The target is an integration host factor-like helix-two turn-helix domain-containing protein from Actinomycetes.

Target sequence: MSIPTLSPEQLSAAREAATRARRARADLKARLRNGQISLGQALDEAAADDVLAHVKVVDLLKSLPRVGEKRAGEIMERLDIAPNRRLRGLGRHQAAGLRAEFPPTDK

Starting minibinder sequence: MRLTEENKKILLDYLEEYFIAVERGDPKAEDIRDEIYNLWKALGIERLDDQILVPLEDGAFKSKDEFQKYAKKVLDQQ

All structures and binding effects here are model predictions, so experiments might show something different.

Following D34A, the binder is predicted to hold the target more tightly than the starting design does. D34, on the binder's second helix, lies against target A18 and forms a salt bridge with target R25. Alanine keeps only the A18 contact, but its neighbours pick up interactions: binder R33 hydrogen-bonds to target H54, while binder Y37 rests against target D50 and binder K41 pairs with that residue's charge. These gains may outweigh the lost bridge. The mutant becomes the incumbent, the design on which the next replacements are made.

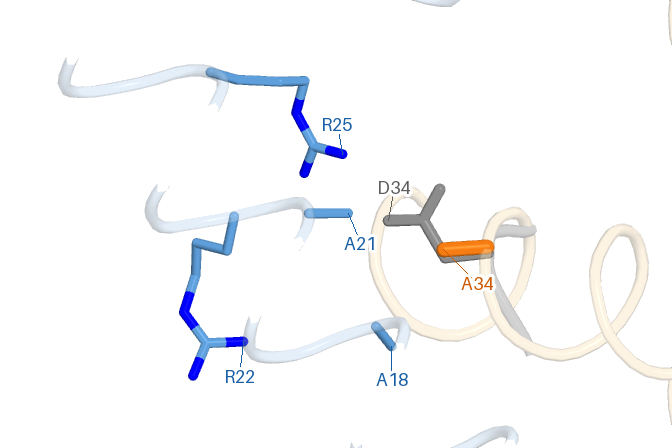
Binder D34A beside target A18, A21, R22 and R25, with the old side chain gray, the new one orange and target residues blue. In every panel, a dashed line is a polar contact in that particular model; the discussion ignores those that don't recur across predictions.

For the E6D+E35N mutant, the prediction is much worse binding. In the incumbent, binder E6 touches target T5, and binder E35 lies against target A14 and R15. With both side chains shortened, the binder cannot be placed reliably, so there are no new contacts to interpret and neither replacement can be singled out. The incumbent stays.

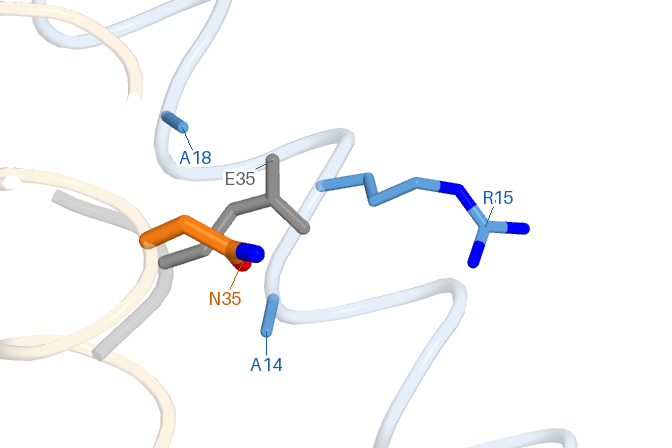
The binder's E35N replacement, shown with target A14, R15 and A18.

The computed binding call for M1P+D49E is a large gain. On the binder's third helix, D49 already forms a salt bridge with target R88. Glutamate, one methylene longer, keeps that bridge, lies along the arginine and hydrogen-bonds to target H54, which binder R33 releases. At the binder's N-terminus, proline has no consistent contact in this model, whereas methionine touches target I3. Glutamate's reach is the likelier explanation, though the replacements are not tested separately. Both are carried forward.

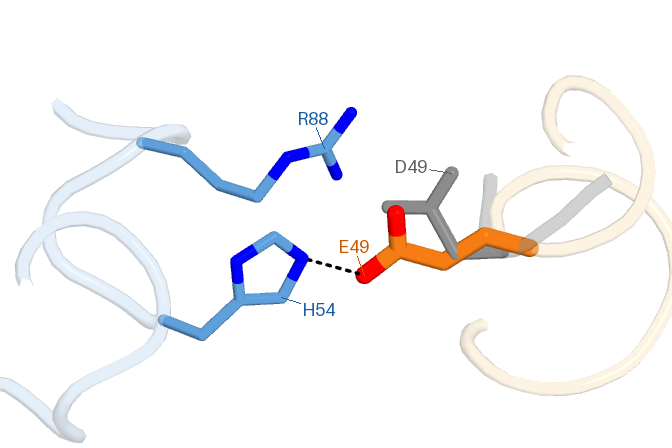
The binder's D49E replacement, shown with target H54 and R88.

With A42I, the binder is expected to bind more tightly. A42, on the second helix, only grazes target Q10. The larger, branched isoleucine settles against it, plausibly filling space that alanine leaves open. A hydrogen bond also appears between the backbones of binder R2 and target M1. I42 joins the incumbent.

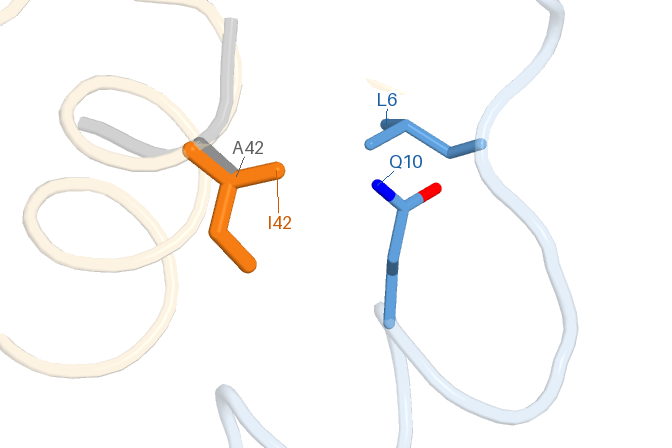
Binder A42I alongside target L6 and Q10.

Here is the prediction for D31Q+A34S: it binds the target better. Binder position 31 trades a salt bridge with target R22 for a glutamine that touches target A18 and hydrogen-bonds to target T19 and the backbone of target R15. Binder S34 keeps the A18 contact and adds a hydrogen bond to target R25. Nearby, binder N38 leaves target A17 and bonds to the backbone of target A14. Neutral polar groups appear to suit this target helix, although the credit cannot be divided. Both replacements are kept.

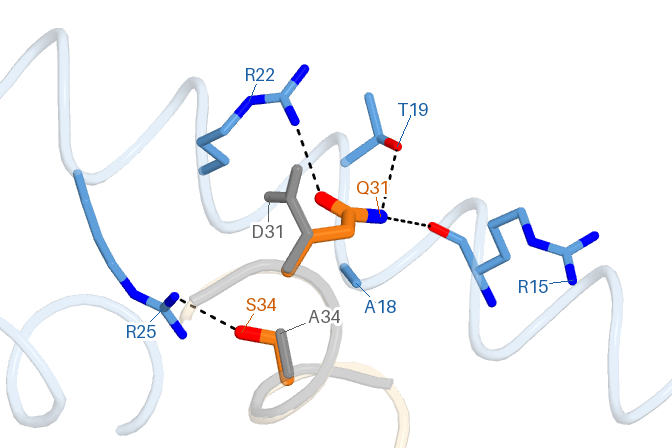
Binder D31Q+A34S with target R15, A18, T19, R22 and R25.

The modelled binding call for R2N is essentially no change. In the binder's N-terminal loop, arginine only brushes target S2 and I3, and asparagine is just as loosely associated with target M1, S2 and I3. Neither side chain seems to contribute much, and the incumbent keeps R2.

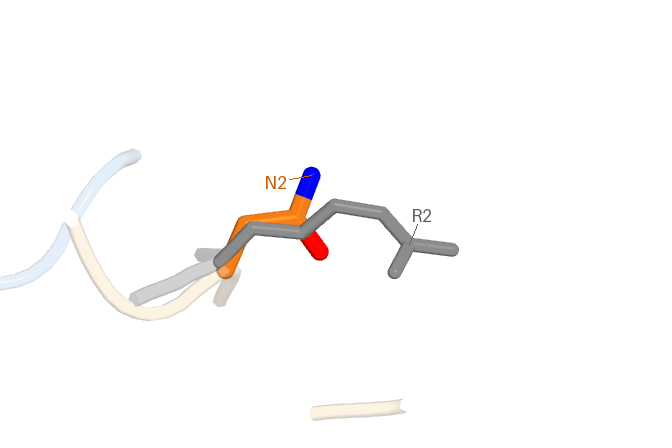
The binder's R2N replacement, with no target residue near enough to be drawn.

Following Y14V+S34W, the binder is predicted to bind far less tightly. Valine loses the faint contact between binder Y14 and target L11. Tryptophan spreads across target A18, A21, V51 and H54 but gives up serine's hydrogen bond to target R25. Meanwhile, binder Q31 loses its hold on target R15 and A18, and binder N7 no longer rests against target L6. The bulky ring may disturb the surrounding fit, though Y14V could share the blame. Neither is kept.

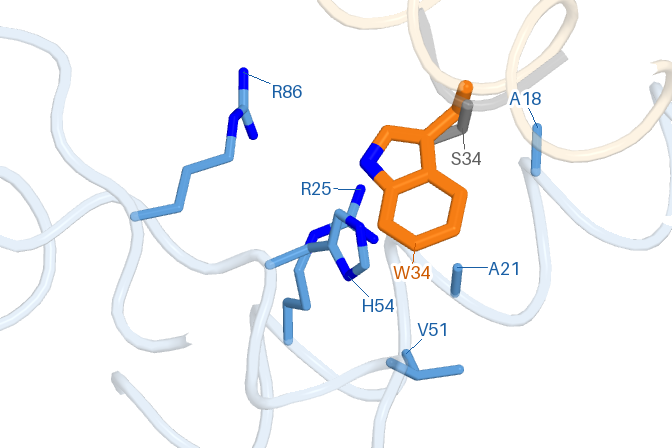
Binder S34W among target A18, A21, R25, V51, H54 and R86.

As for the E6A mutant, it is expected to bind about as well as the incumbent. Trimming this first-helix glutamate leaves only a glancing contact with target T5, which suggests that the fuller contact is dispensable. It also casts suspicion on E35N in the earlier pair, although aspartate is less favorable in a helix than alanine, so E6D is not cleared. Binder E6 stays.

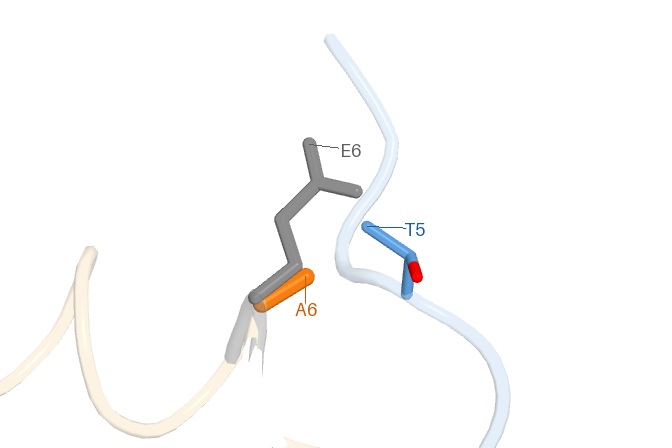
Binder E6A next to target T5.

The predicted binding call for I10M is a loss. Binder I10, on the first helix, sits against target L6, and methionine reaches target L11 as well. The contacts alone do not explain the decline; perhaps the flexible chain costs more to hold in place than isoleucine. The incumbent is unchanged.

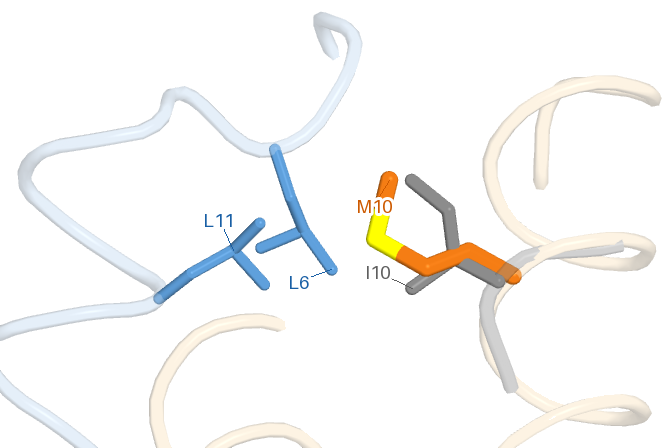
The binder's I10M replacement, shown with target L6 and L11.

After N7I, the binder is expected to hold the target much less tightly. Binder N7, also on the first helix, hydrogen-bonds to the backbone of P4 and L6 in the target's N-terminal loop. Isoleucine still lies against that loop, but its side chain cannot form hydrogen bonds. Binder Q31 and N38 also lose their bonds to the target backbone, and a new salt bridge from binder E30 to target K56 apparently fails to compensate. N7 is retained.

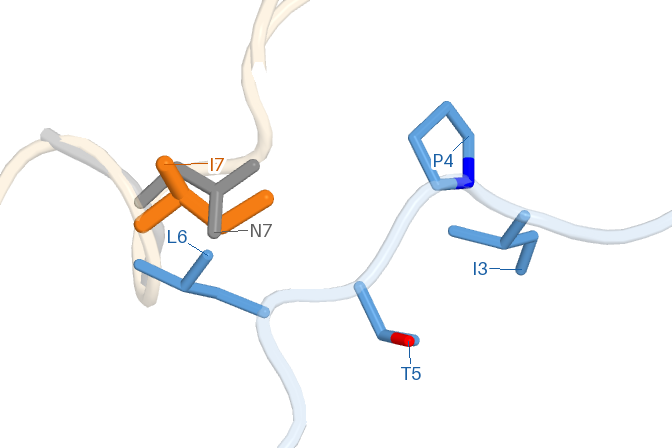
Binder N7I beside target I3, P4, T5 and L6.

For E35L, the modelled result is worse binding. Binder E35, on the second helix, rests against target R15. Leucine keeps that contact and adds target A14. Target R15 gains a hydrogen bond from binder Y14, but its backbone loses the one from binder Q31. That loss, or the removal of a negative charge near the arginine, may outweigh the extra packing. The incumbent keeps E35.

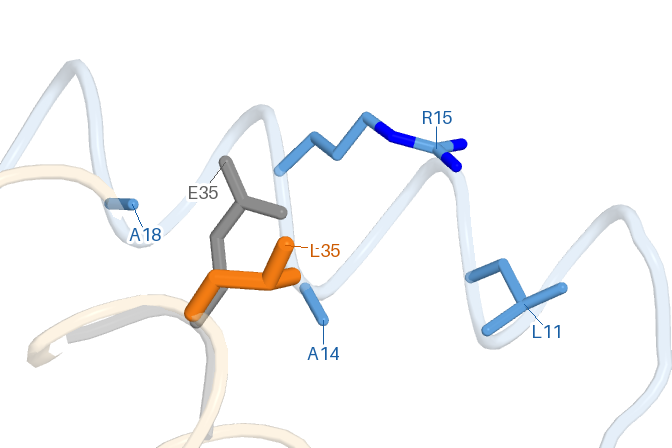
Binder E35L with target L11, A14, R15 and A18.

The computed call for R2W+L43M is a loss of binding. Binder W2 lies against target I3 and forms a backbone hydrogen bond with it, while binder P1 loses the contact it has with I3 in the incumbent. Binder M43, like the leucine it replaces, touches target I3 and L6. Binder N7 and K41 even gain polar interactions, so the contacts offer no clear reason for the result. Both replacements are set aside.

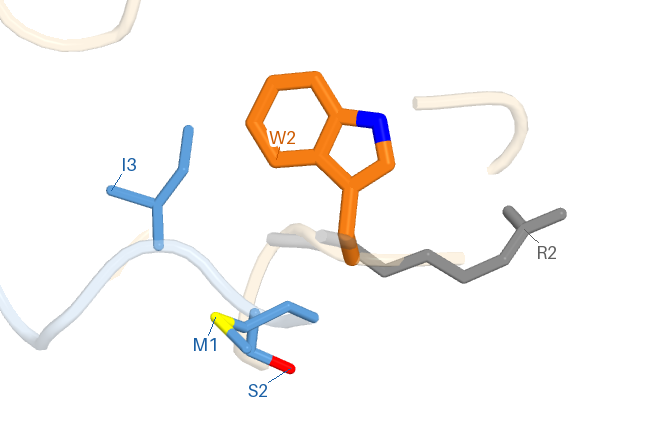
The binder's R2W replacement, shown with target M1, S2 and I3.

Following S34D, the binder is predicted to bind about as tightly as the incumbent. Aspartate keeps the contact with target A18 and turns the hydrogen bond to target R25 into a salt bridge, while binder Q31 loses its bond to target T19. The effects may cancel. Aspartate ranks below alanine in the starting design yet matches serine here, so its value may depend on its neighbours. S34 remains.

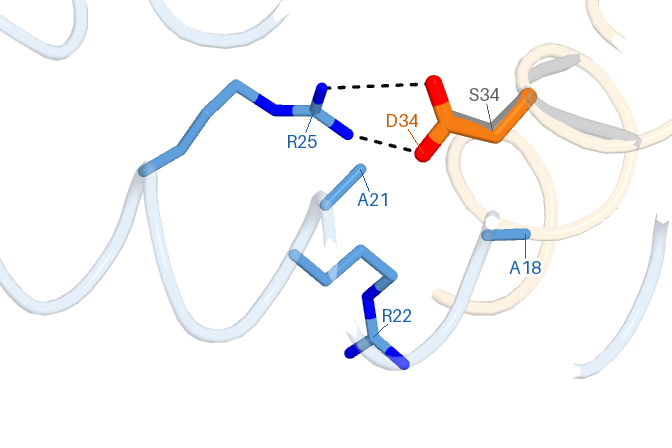
Binder S34D beside target A18, A21, R22 and R25.

Here is the forecast for E30W+Y37Q: it binds far worse. On the incumbent's second helix, E30 forms a salt bridge with target R86, and Y37 hydrogen-bonds to target D50 while leaning on target H54. The mutant removes both the charge and the tyrosine ring, and no dependable bound arrangement emerges. Either replacement could be responsible, and neither is kept.

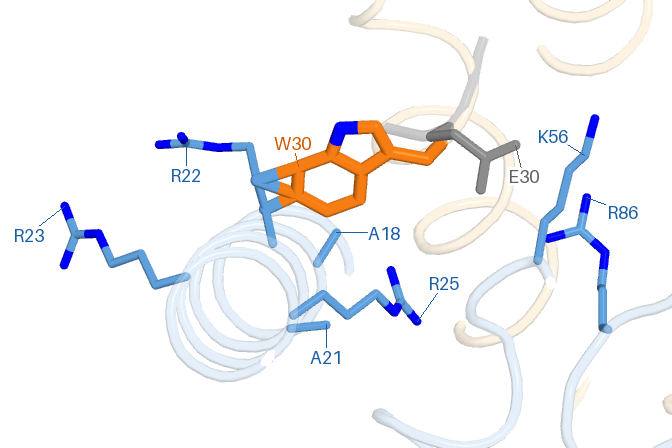
Binder E30W with nearby target residues, including R22, R25, K56 and R86.

The predicted binding call for N7M is a large loss. Methionine touches target T5 and L6 but lacks asparagine's hydrogen bonds to the loop backbone, and binder Q31 again loses its bond to target R15. Since branched and flexible hydrophobic side chains both fare badly, the polar amide is probably what matters at binder position 7. The incumbent stands.

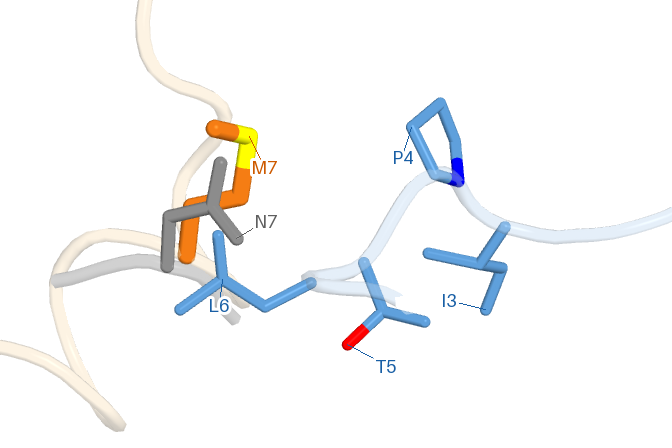
Binder N7M alongside target I3, P4, T5 and L6.

With E30Y, the binder is expected to bind much less tightly. Tyrosine exchanges the salt bridge to target R86 for a hydrogen bond to target D59, and binder P1 loses touch with target I3. This single replacement suggests that the negative charge at binder position 30 is important, which could also account for E30W+Y37Q. E30 stays.

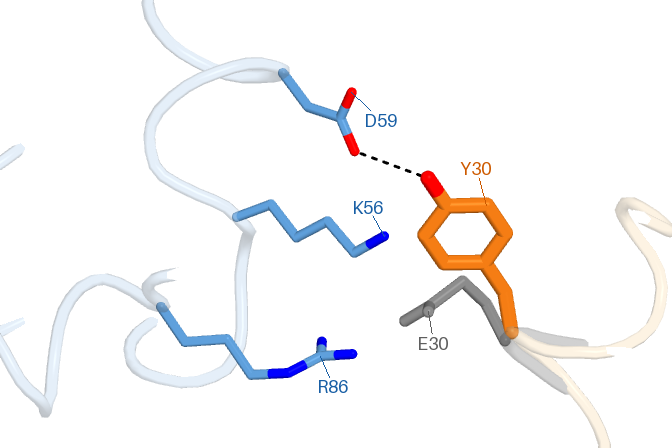
The binder's E30Y replacement, shown with target K56, D59 and R86.

The best design in the series carries M1P+D31Q+D34S+A42I+D49E relative to the start. It is predicted to bind far better than the starting design, and its interface is modelled with confidence.

Final sequence: PRLTEENKKILLDYLEEYFIAVERGDPKAEQIRSEIYNLWKILGIERLEDQILVPLEDGAFKSKDEFQKYAKKVLDQQ

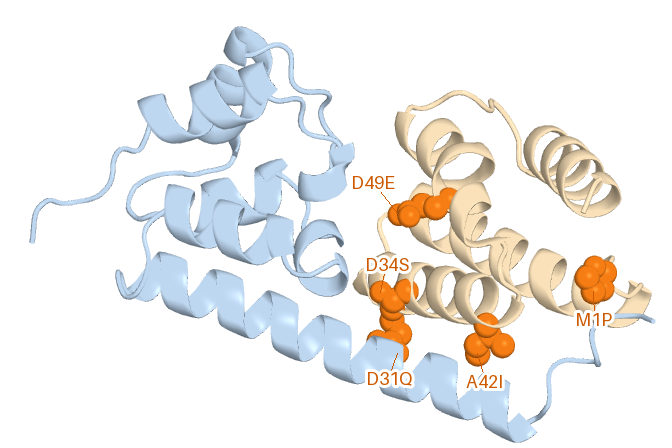
The whole final complex, with the target pale blue, the binder pale orange and side chains that differ from the start as orange spheres.

The predictions favor a binder that meets the target's arginines with acids: binder E30 and E57 for target R86, and binder E49 and D50 for target R88, with E49 also reaching target H54. At the target's N-terminal loop, they favor asparagine at binder position 7 to hydrogen-bond to the backbone, with hydrophobic binder I10, L39 and L43 gathered around target L6. Along the adjoining target helix, they favor binder I42 against target Q10, binder E35 beside target R15, amides at binder positions 31 and 38, and a small side chain at 34. Binder Y37 adds a ring and hydroxyl against target H54 and D50. The case for binder N38, L39, D50 and E57 rests on modelled contacts alone, since they are never varied.

Binder positions 2 and 6 tolerate asparagine and alanine, respectively. The predictions disfavor hydrophobic replacements at binder position 7, aromatics at 30, methionine at 10, leucine at 35 and probably bulk at 34. Added packing tends not to help when it comes at the expense of hydrogen bonds to this target's backbone.